# An antibody Fv against sporulation initiation phosphotransferase F

The target was sporulation initiation phosphotransferase F from Flavobacteriaceae.

Target sequence: MTINTICIIDDDPIFVFGSKILLRNNSFASDYLICQNGKEALDVITPLIESEESLPEVIFLDLNMPIMDGWEFLDEFGKLSEENNIRIYILSSSVDSRDIERAKNYGMVNGFIAKPLTDAKIKELAQEIEG

Starting Fv: VH: EVQLEESGPELVKPGASVKISCKASGYSFTRHWINWLRQKPGQGLEWIGWVANSLKYYNEKFKDKATLTADTSSSIVYMHLSSLTSDDNAVYFCTRERSMEYLDYWGEGTLLTVSS VL: DILMTQTPLSLPVSLGDQASISCRSSQSLQPDILSNYIEWYLQKPGQSPTLLIYKASNRYSGVPDRFSGSGSGTDFTLKISRVEAEDLGVYYCFQSLSLSYTFGAGTKLEVK

Predicted structure:
Amino acid sequence: MTINTICIIDDDPIFVFGSKILLRNNSFASDYLICQNGKEALDVITPLIESEESLPEVIFLDLNMPIMDGWEFLDEFGKLSEENNIRIYILSSSVDSRDIERAKNYGMVNGFIAKPLTDAKIKELAQEIEG
Amino acid sequence: EVQLEESGPELVKPGASVKISCKASGYSFTRHWINWLRQKPGQGLEWIGWVANSLKYYNEKFKDKATLTADTSSSIVYMHLSSLTSDDNAVYFCTRERSMEYLDYWGEGTLLTVSS
Amino acid sequence: DILMTQTPLSLPVSLGDQASISCRSSQSLQPDILSNYIEWYLQKPGQSPTLLIYKASNRYSGVPDRFSGSGSGTDFTLKISRVEAEDLGVYYCFQSLSLSYTFGAGTKLEVK
């Protein structure tokens, strides 16, 4: 799978900038869509699903955000077309076993990654997507 | 064609506030960042901050001076400058940052004059 | 903040001369072998800046081949092989590796 567009859903601009640099340095994607909460992400992504415009192939999703958190986003996103090939990775400041178990209820969630992103984590992720 | 249309020149009194606009057209607004810069007369370029969709980040120097907002439905970024003094006399540019690579399209600049 | 030091600040030339402008960063702008987070911009009198070079050595679309960029890490150079009248103005180096983007102070290229 060739990754052209990534969406980062996170309200922390420092994390967003750092993640973009790391992903770019590893040639992980060509293009970046930034959303600061789940509602903004749905507003941007829903029209892309309904049209033939390019969708993000990967979403990095923070859980704790104002307005619409990561779990609420997953609930609403799960109501959209199942034929999209979007991979969702949850990013969390801590890896709680309860959150991991909850995430298993969402078929579109491909993984759970502890913040921060690192070169090693990005390389592992790229191998998983290829592989 | 990509275009960034800045609002026209501003002449204001000390202590006032001003709101400068940058209207983007010709591309997908949510996929690229907008940066704001300042250039005082006869001086170099200073970076003020960026806007990515609704997410913002500021140069620490400008945190108490500038407030950036975006209307994503109309593809307009705004910069509000407060408590103006003659030290704020400058041309203010908006520019598009293409996927964190480079600043490829620039507004024509907005001249701000704060006169006593 | 990453400090960007340009030299010289003023560069008088005769048309047809070669010109060389230096930019030194206080930190490496090269997080990996293939990436240098430095660009060069030209601001002609009364105009907005325009992009010349990105990633240290790549010419932006439409930039004449008399412009070339080189360097890595902390030391970078912009060269103009034969200066033309349209090349006069102020040249800025710029880094976008850190959260706080910074420009060099500028180099004014002007006729002797």

The site spanned a helix bearing hydrophobic Phe17 and Ile21 beside basic Lys20 and Arg24, a strand carrying Ile34, and nearby Glu40. Numbering is sequential along each chain. Binder residues are marked heavy or light, and all others are the target's. Structures and binding changes were computed, not measured.

## Trial 1

Light D32N and L99Y replaced an aspartate grazing Asn25 and a leucine against Ile14 and Phe17. Predicted binding was severely impaired. No reliable pose emerged, though tyrosine may have been too bulky.

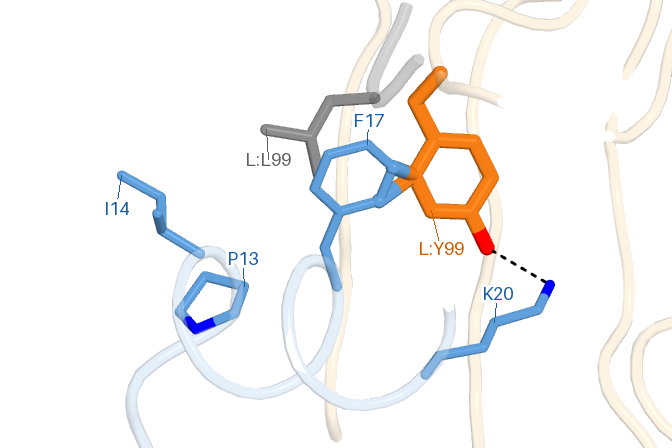
Light L99Y near Ile14 and Phe17, with the old side chain gray, the new orange and target residues blue. Dashes in these pictures mark polar contacts in a single prediction; only those that persist from model to model count as bonds in the text.

## Trial 2

Light Y37A, L97F and Y101H altered residues that together covered Ile21 and Phe17 and hydrogen-bonded to Asn25. The swaps left a much weaker predicted binder. It could not be placed confidently, perhaps because hydrophobic packing was disrupted.

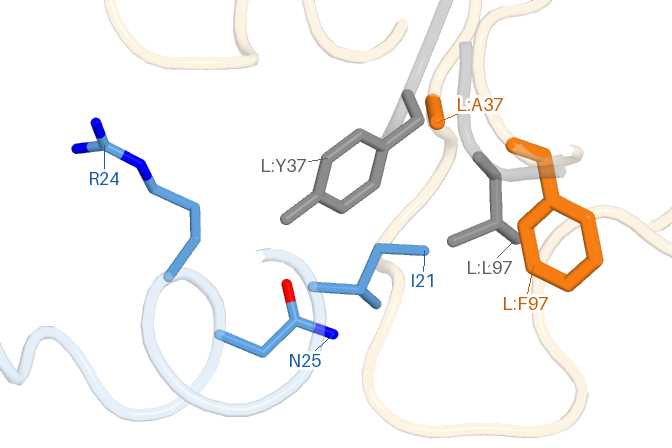
Light Y37A and L97F near Ile21, Arg24 and Asn25.

## Trial 3

Heavy A52T and S54D changed an alanine against Ile34 and a serine hydrogen-bonded to Glu40. They produced far weaker modelled binding. The pose was uncertain, but aspartate could have repelled Glu40.

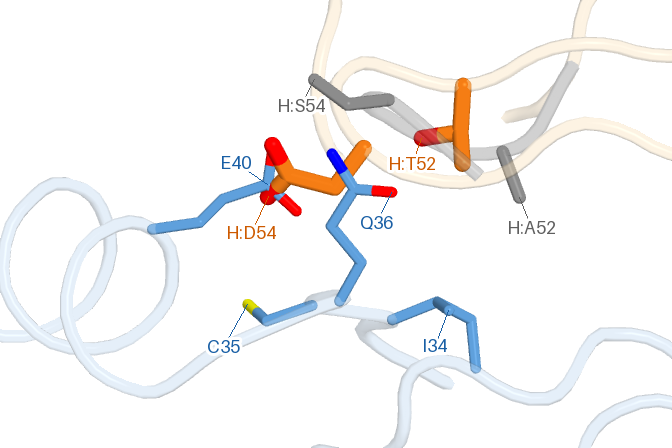
Heavy A52T and S54D, overlaid on the earlier pose, near Ile34 and Glu40.

## Trial 4

Heavy S54D, beside Glu40, was combined with heavy M100H, where methionine touched Lys20, Ile21 and Arg24, and light D32E, near Asn25. Against the starting design, predicted binding was far weaker. No dependable pose resulted, and charge repulsion was again plausible.

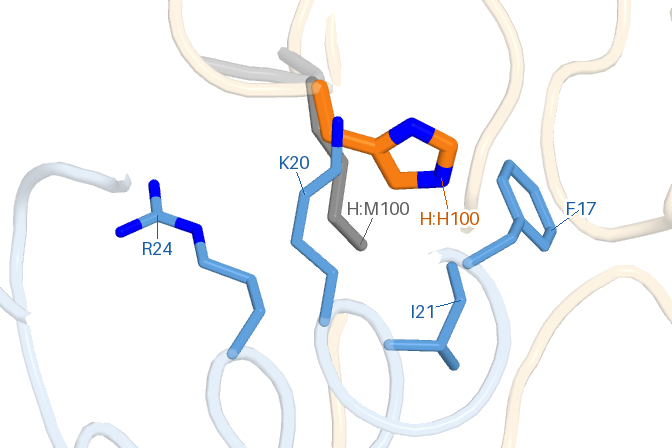
Heavy M100H, overlaid on the earlier pose, near Lys20, Ile21 and Arg24.

## Trial 5

Heavy L55V, Y57R and S99N replaced a leucine nestled among Pro13, Val16 and Ile34, a tyrosine over Pro13 and Ile14, and a serine hydrogen-bonded to Asp31. They made the Fv a much poorer predicted binder. Without a trustworthy pose, lost hydrophobic packing was only a possible cause.

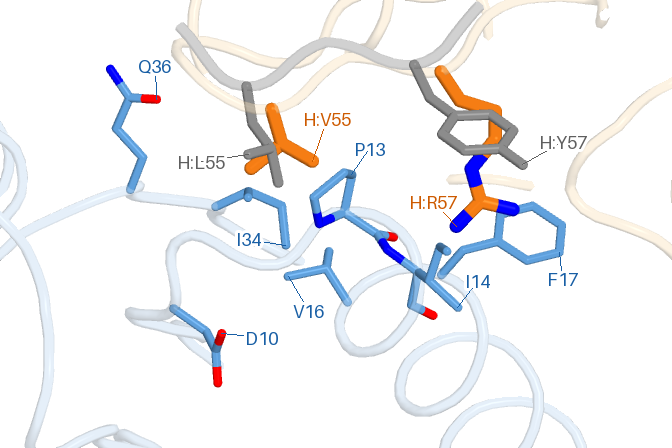
Heavy L55V and Y57R, overlaid on the earlier pose, near Pro13, Ile14 and Ile34.

## Trial 6

Heavy R98S and M100Q replaced an arginine without steady target contact and the methionine against Lys20, Ile21 and Arg24. Computed affinity was higher, and both mutations were kept.

Heavy Ser98 grazed Lys20, while heavy Gln100 lay against Arg24. Heavy Trp33 gained contact with Val16, and heavy Ser99 hydrogen-bonded to the Ser30 backbone. Removing a positive charge near the basic helix may have helped.

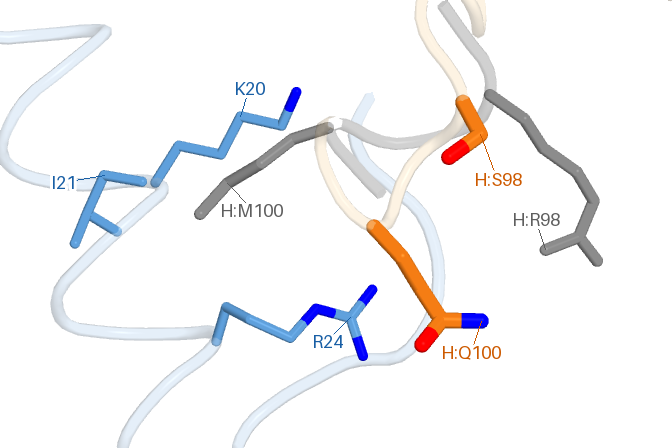
Heavy R98S and M100Q near Lys20, Ile21 and Arg24.

## Trial 7

Heavy L55S and E101D shortened the leucine among Pro13, Val16 and Ile34 and a glutamate along Lys20, Ile21 and Arg24. Predicted binding was impaired relative to the best design so far. Heavy Asp101 formed salt bridges with Lys20 and Arg24, but heavy Ser55 scarcely reached the target. Lost packing probably outweighed the charge pairing.

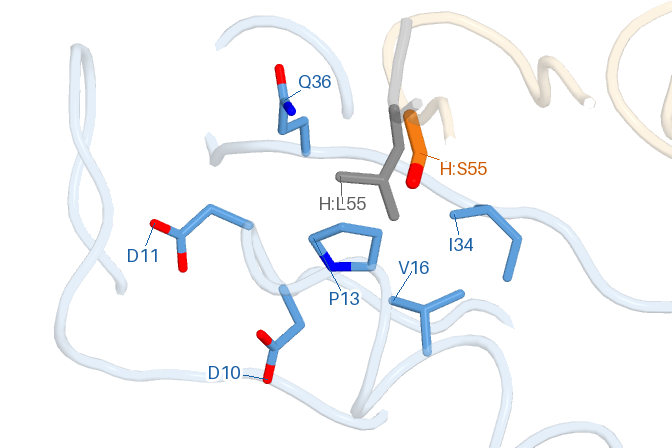
Heavy L55S near Pro13, Val16 and Ile34.

## Trial 8

Heavy N53Q lengthened an asparagine touching Glu40 and hydrogen-bonded to the Ile34 backbone, while light P31V replaced a proline against Asn25. The exchange left a weaker predicted binder. Both new residues preserved those contacts, but heavy Leu55 lost Ile34, suggesting an unfavorable loop shift.

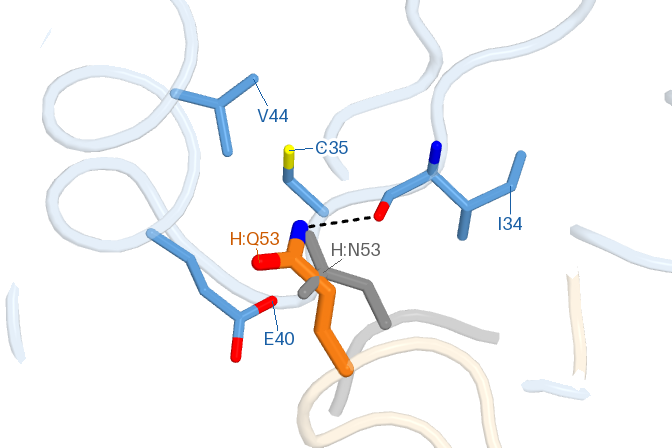
Heavy N53Q near Ile34 and Glu40.

## Trial 9

Heavy T30A trimmed a threonine grazing Ile34 and Val44, and light Y37F removed the hydroxyl bonded to Asn25. The pair produced tighter modelled binding and was carried forward.

Heavy Ala30 settled against Val44, light Phe37 retained Ile21, and heavy Arg31 gained Leu33. Closer nonpolar packing may have compensated for the lost hydrogen bond.

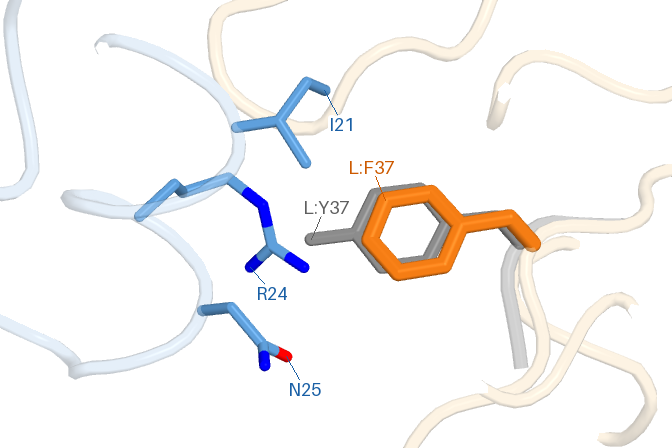
Light Y37F near Ile21, Arg24 and Asn25.

## Trial 10

Heavy W33Y replaced a tryptophan spanning Val16, Phe17, Lys20 and Ile34, while light S35V and S96A changed serines skimming the helix. Against the best design so far, predicted binding was far weaker. The light-chain contacts stayed marginal, and heavy Tyr33 lost Val16 and Phe17. Its smaller ring probably bridged helix and strand less well.

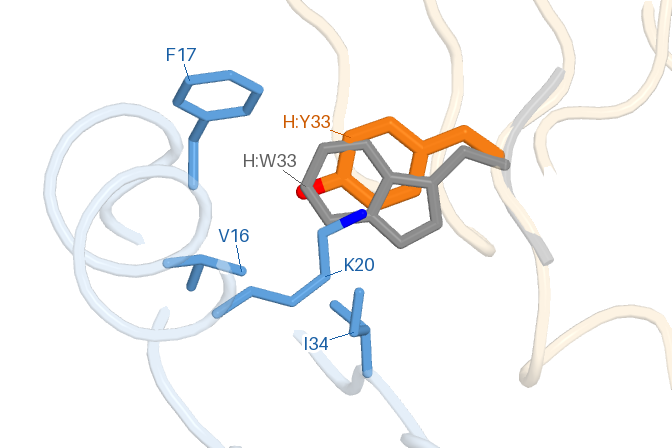
Heavy W33Y near Val16, Phe17, Lys20 and Ile34.

## Trial 11

Heavy S54L removed the hydroxyl bonded to Glu40, and light L99M and Y101D replaced residues against Phe17. They made the Fv a much poorer predicted binder. No reliable pose emerged, but leucine beside a carboxylate and aspartate beside an aromatic ring were plausible mismatches.

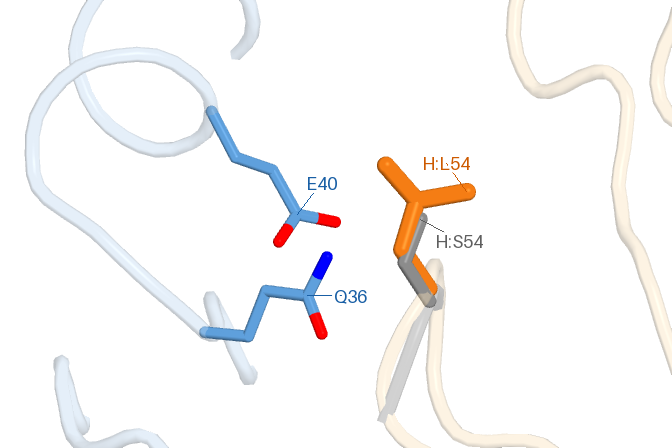
Heavy S54L near Gln36 and Glu40.

## Trial 12

Heavy A52I and Y57D changed the alanine against Ile34 and the tyrosine over Pro13 and Ile14. Computed affinity was lower than for the best design so far. Heavy Ile52 kept Ile34, but heavy Asp57 lost Ile14 and heavy Trp33 lost Phe17. Crowding, or charge on a nonpolar patch, could have been responsible.

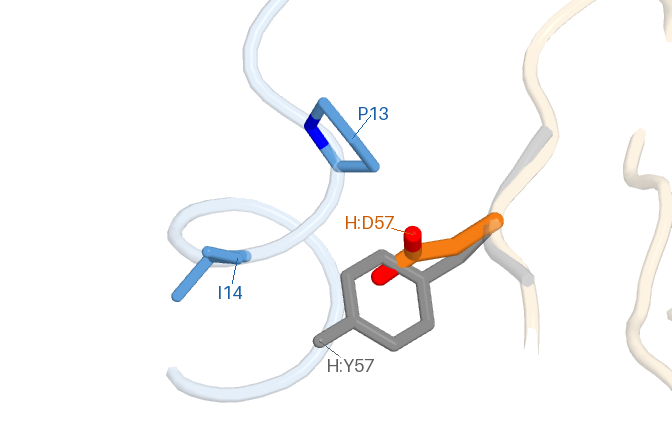
Heavy Y57D near Pro13 and Ile14.

## Trial 13

Heavy L55F and E97F replaced the leucine among Pro13, Val16 and Ile34 and a glutamate grazing Lys20. Predicted binding was greatly impaired. The Fv sat differently, with heavy Phe55 against Phe15, Gly18 and Pro116, and heavy Phe97 against Phe17. The original arrangement may have lacked room for the rings.

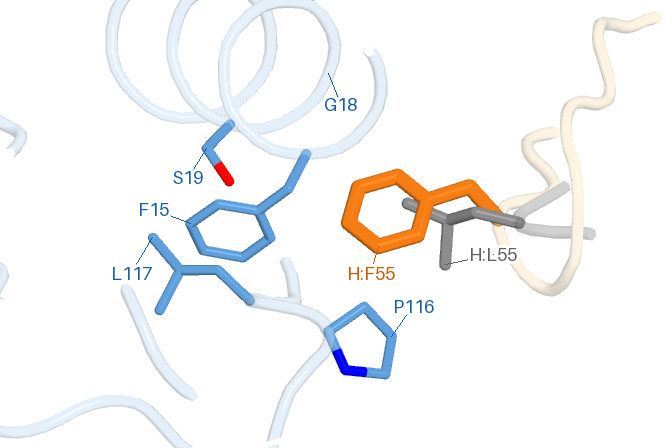
Heavy L55F near Phe15, Gly18 and Pro116, with the old binder overlaid on the new pose.

## Trial 14

Heavy S28N and Y102G changed residues without steady target contact, while heavy S99L replaced a serine hydrogen-bonded to Lys20 and the Ser30 backbone. The swaps left a stronger predicted binder and were kept.

Heavy Leu99 lodged among Lys20, Leu23, Arg24, Ala29, Asp31 and Tyr32, whereas heavy Asn28 and Gly102 only brushed the target. Heavy Trp33 gained a hydrogen bond to Tyr32, and heavy Glu97 a salt bridge to Lys20. Leucine likely filled a hollow between helix and strand, perhaps aided by glycine's flexibility.

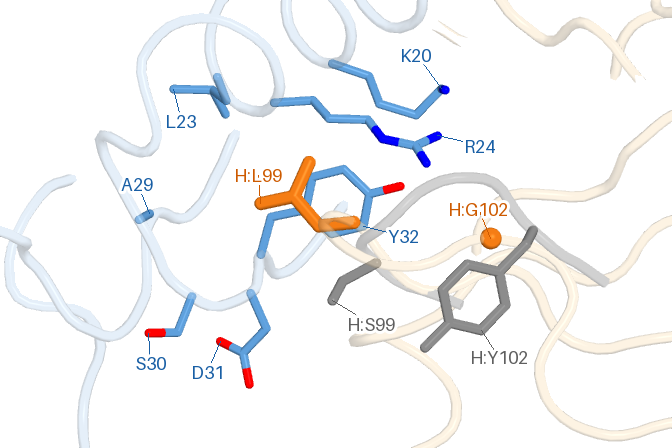
Heavy S99L and Y102G near Leu23, Arg24 and Tyr32.

## Trial 15

Heavy L99S withdrew that leucine, while heavy S54T and light S96G replaced serines hydrogen-bonded to Glu40 and Arg24, respectively. Against the best design so far, predicted binding was weaker. Heavy Thr54 still bonded to Glu40, but heavy Ser99 reached only Ser30 and Tyr32, and light Gly96 lost Arg24. Either loss could have mattered.

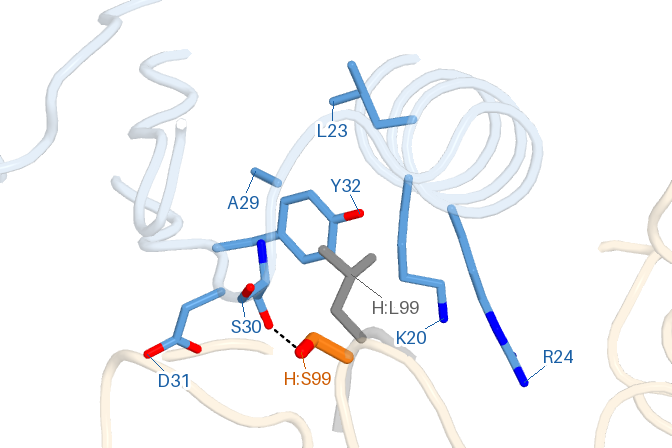
Heavy L99S near Leu23, Ser30 and Tyr32.

## What the target wants from a binder

The best design came from trial 14 and was predicted to bind far better than the start, with a confidently modelled interface. It carried heavy S28N, T30A, R98S, S99L, M100Q and Y102G, and light Y37F.

Final Fv: VH: EVQLEESGPELVKPGASVKISCKASGYNFARHWINWLRQKPGQGLEWIGWVANSLKYYNEKFKDKATLTADTSSSIVYMHLSSLTSDDNAVYFCTRESLQEGLDYWGEGTLLTVSS VL: DILMTQTPLSLPVSLGDQASISCRSSQSLQPDILSNFIEWYLQKPGQSPTLLIYKASNRYSGVPDRFSGSGSGTDFTLKISRVEAEDLGVYYCFQSLSLSYTFGAGTKLEVK

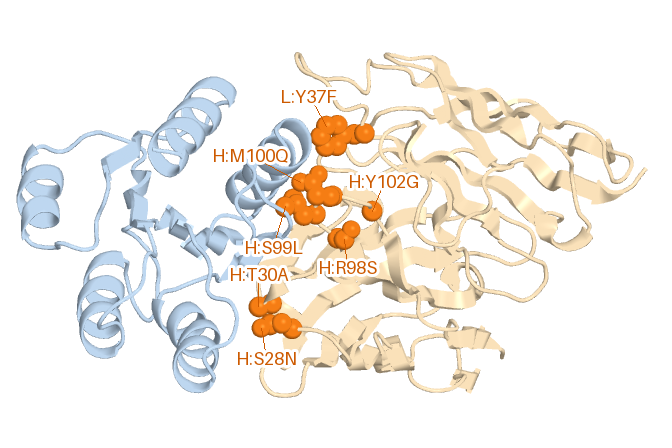
The final complex, with the target pale blue, the binder pale orange and mutated side chains as orange spheres.

Because mutations always came in groups, individual preferences remained inferences. The predictions favored a hydrophobic center: tryptophan at heavy 33, leucines at heavy 55 and 99, and tyrosine at heavy 57 over Pro13, flanked by small alanines at heavy 30 and 52. Light Phe37, Leu97, Leu99 and Tyr101 covered Phe17 and Ile21.

Around this center, the predictions favored short, neutral hydrogen-bonding residues at heavy 53 and 54 facing Glu40, and glutamine at heavy 100 bonding to the target backbone. Heavy Glu97 paired with Lys20, and light Glu39 and Ser96 with Arg24. They disfavored variants that put aspartate beside Glu40, charged the nonpolar contacts, shrank heavy Trp33 or Leu99, or resized heavy Leu55.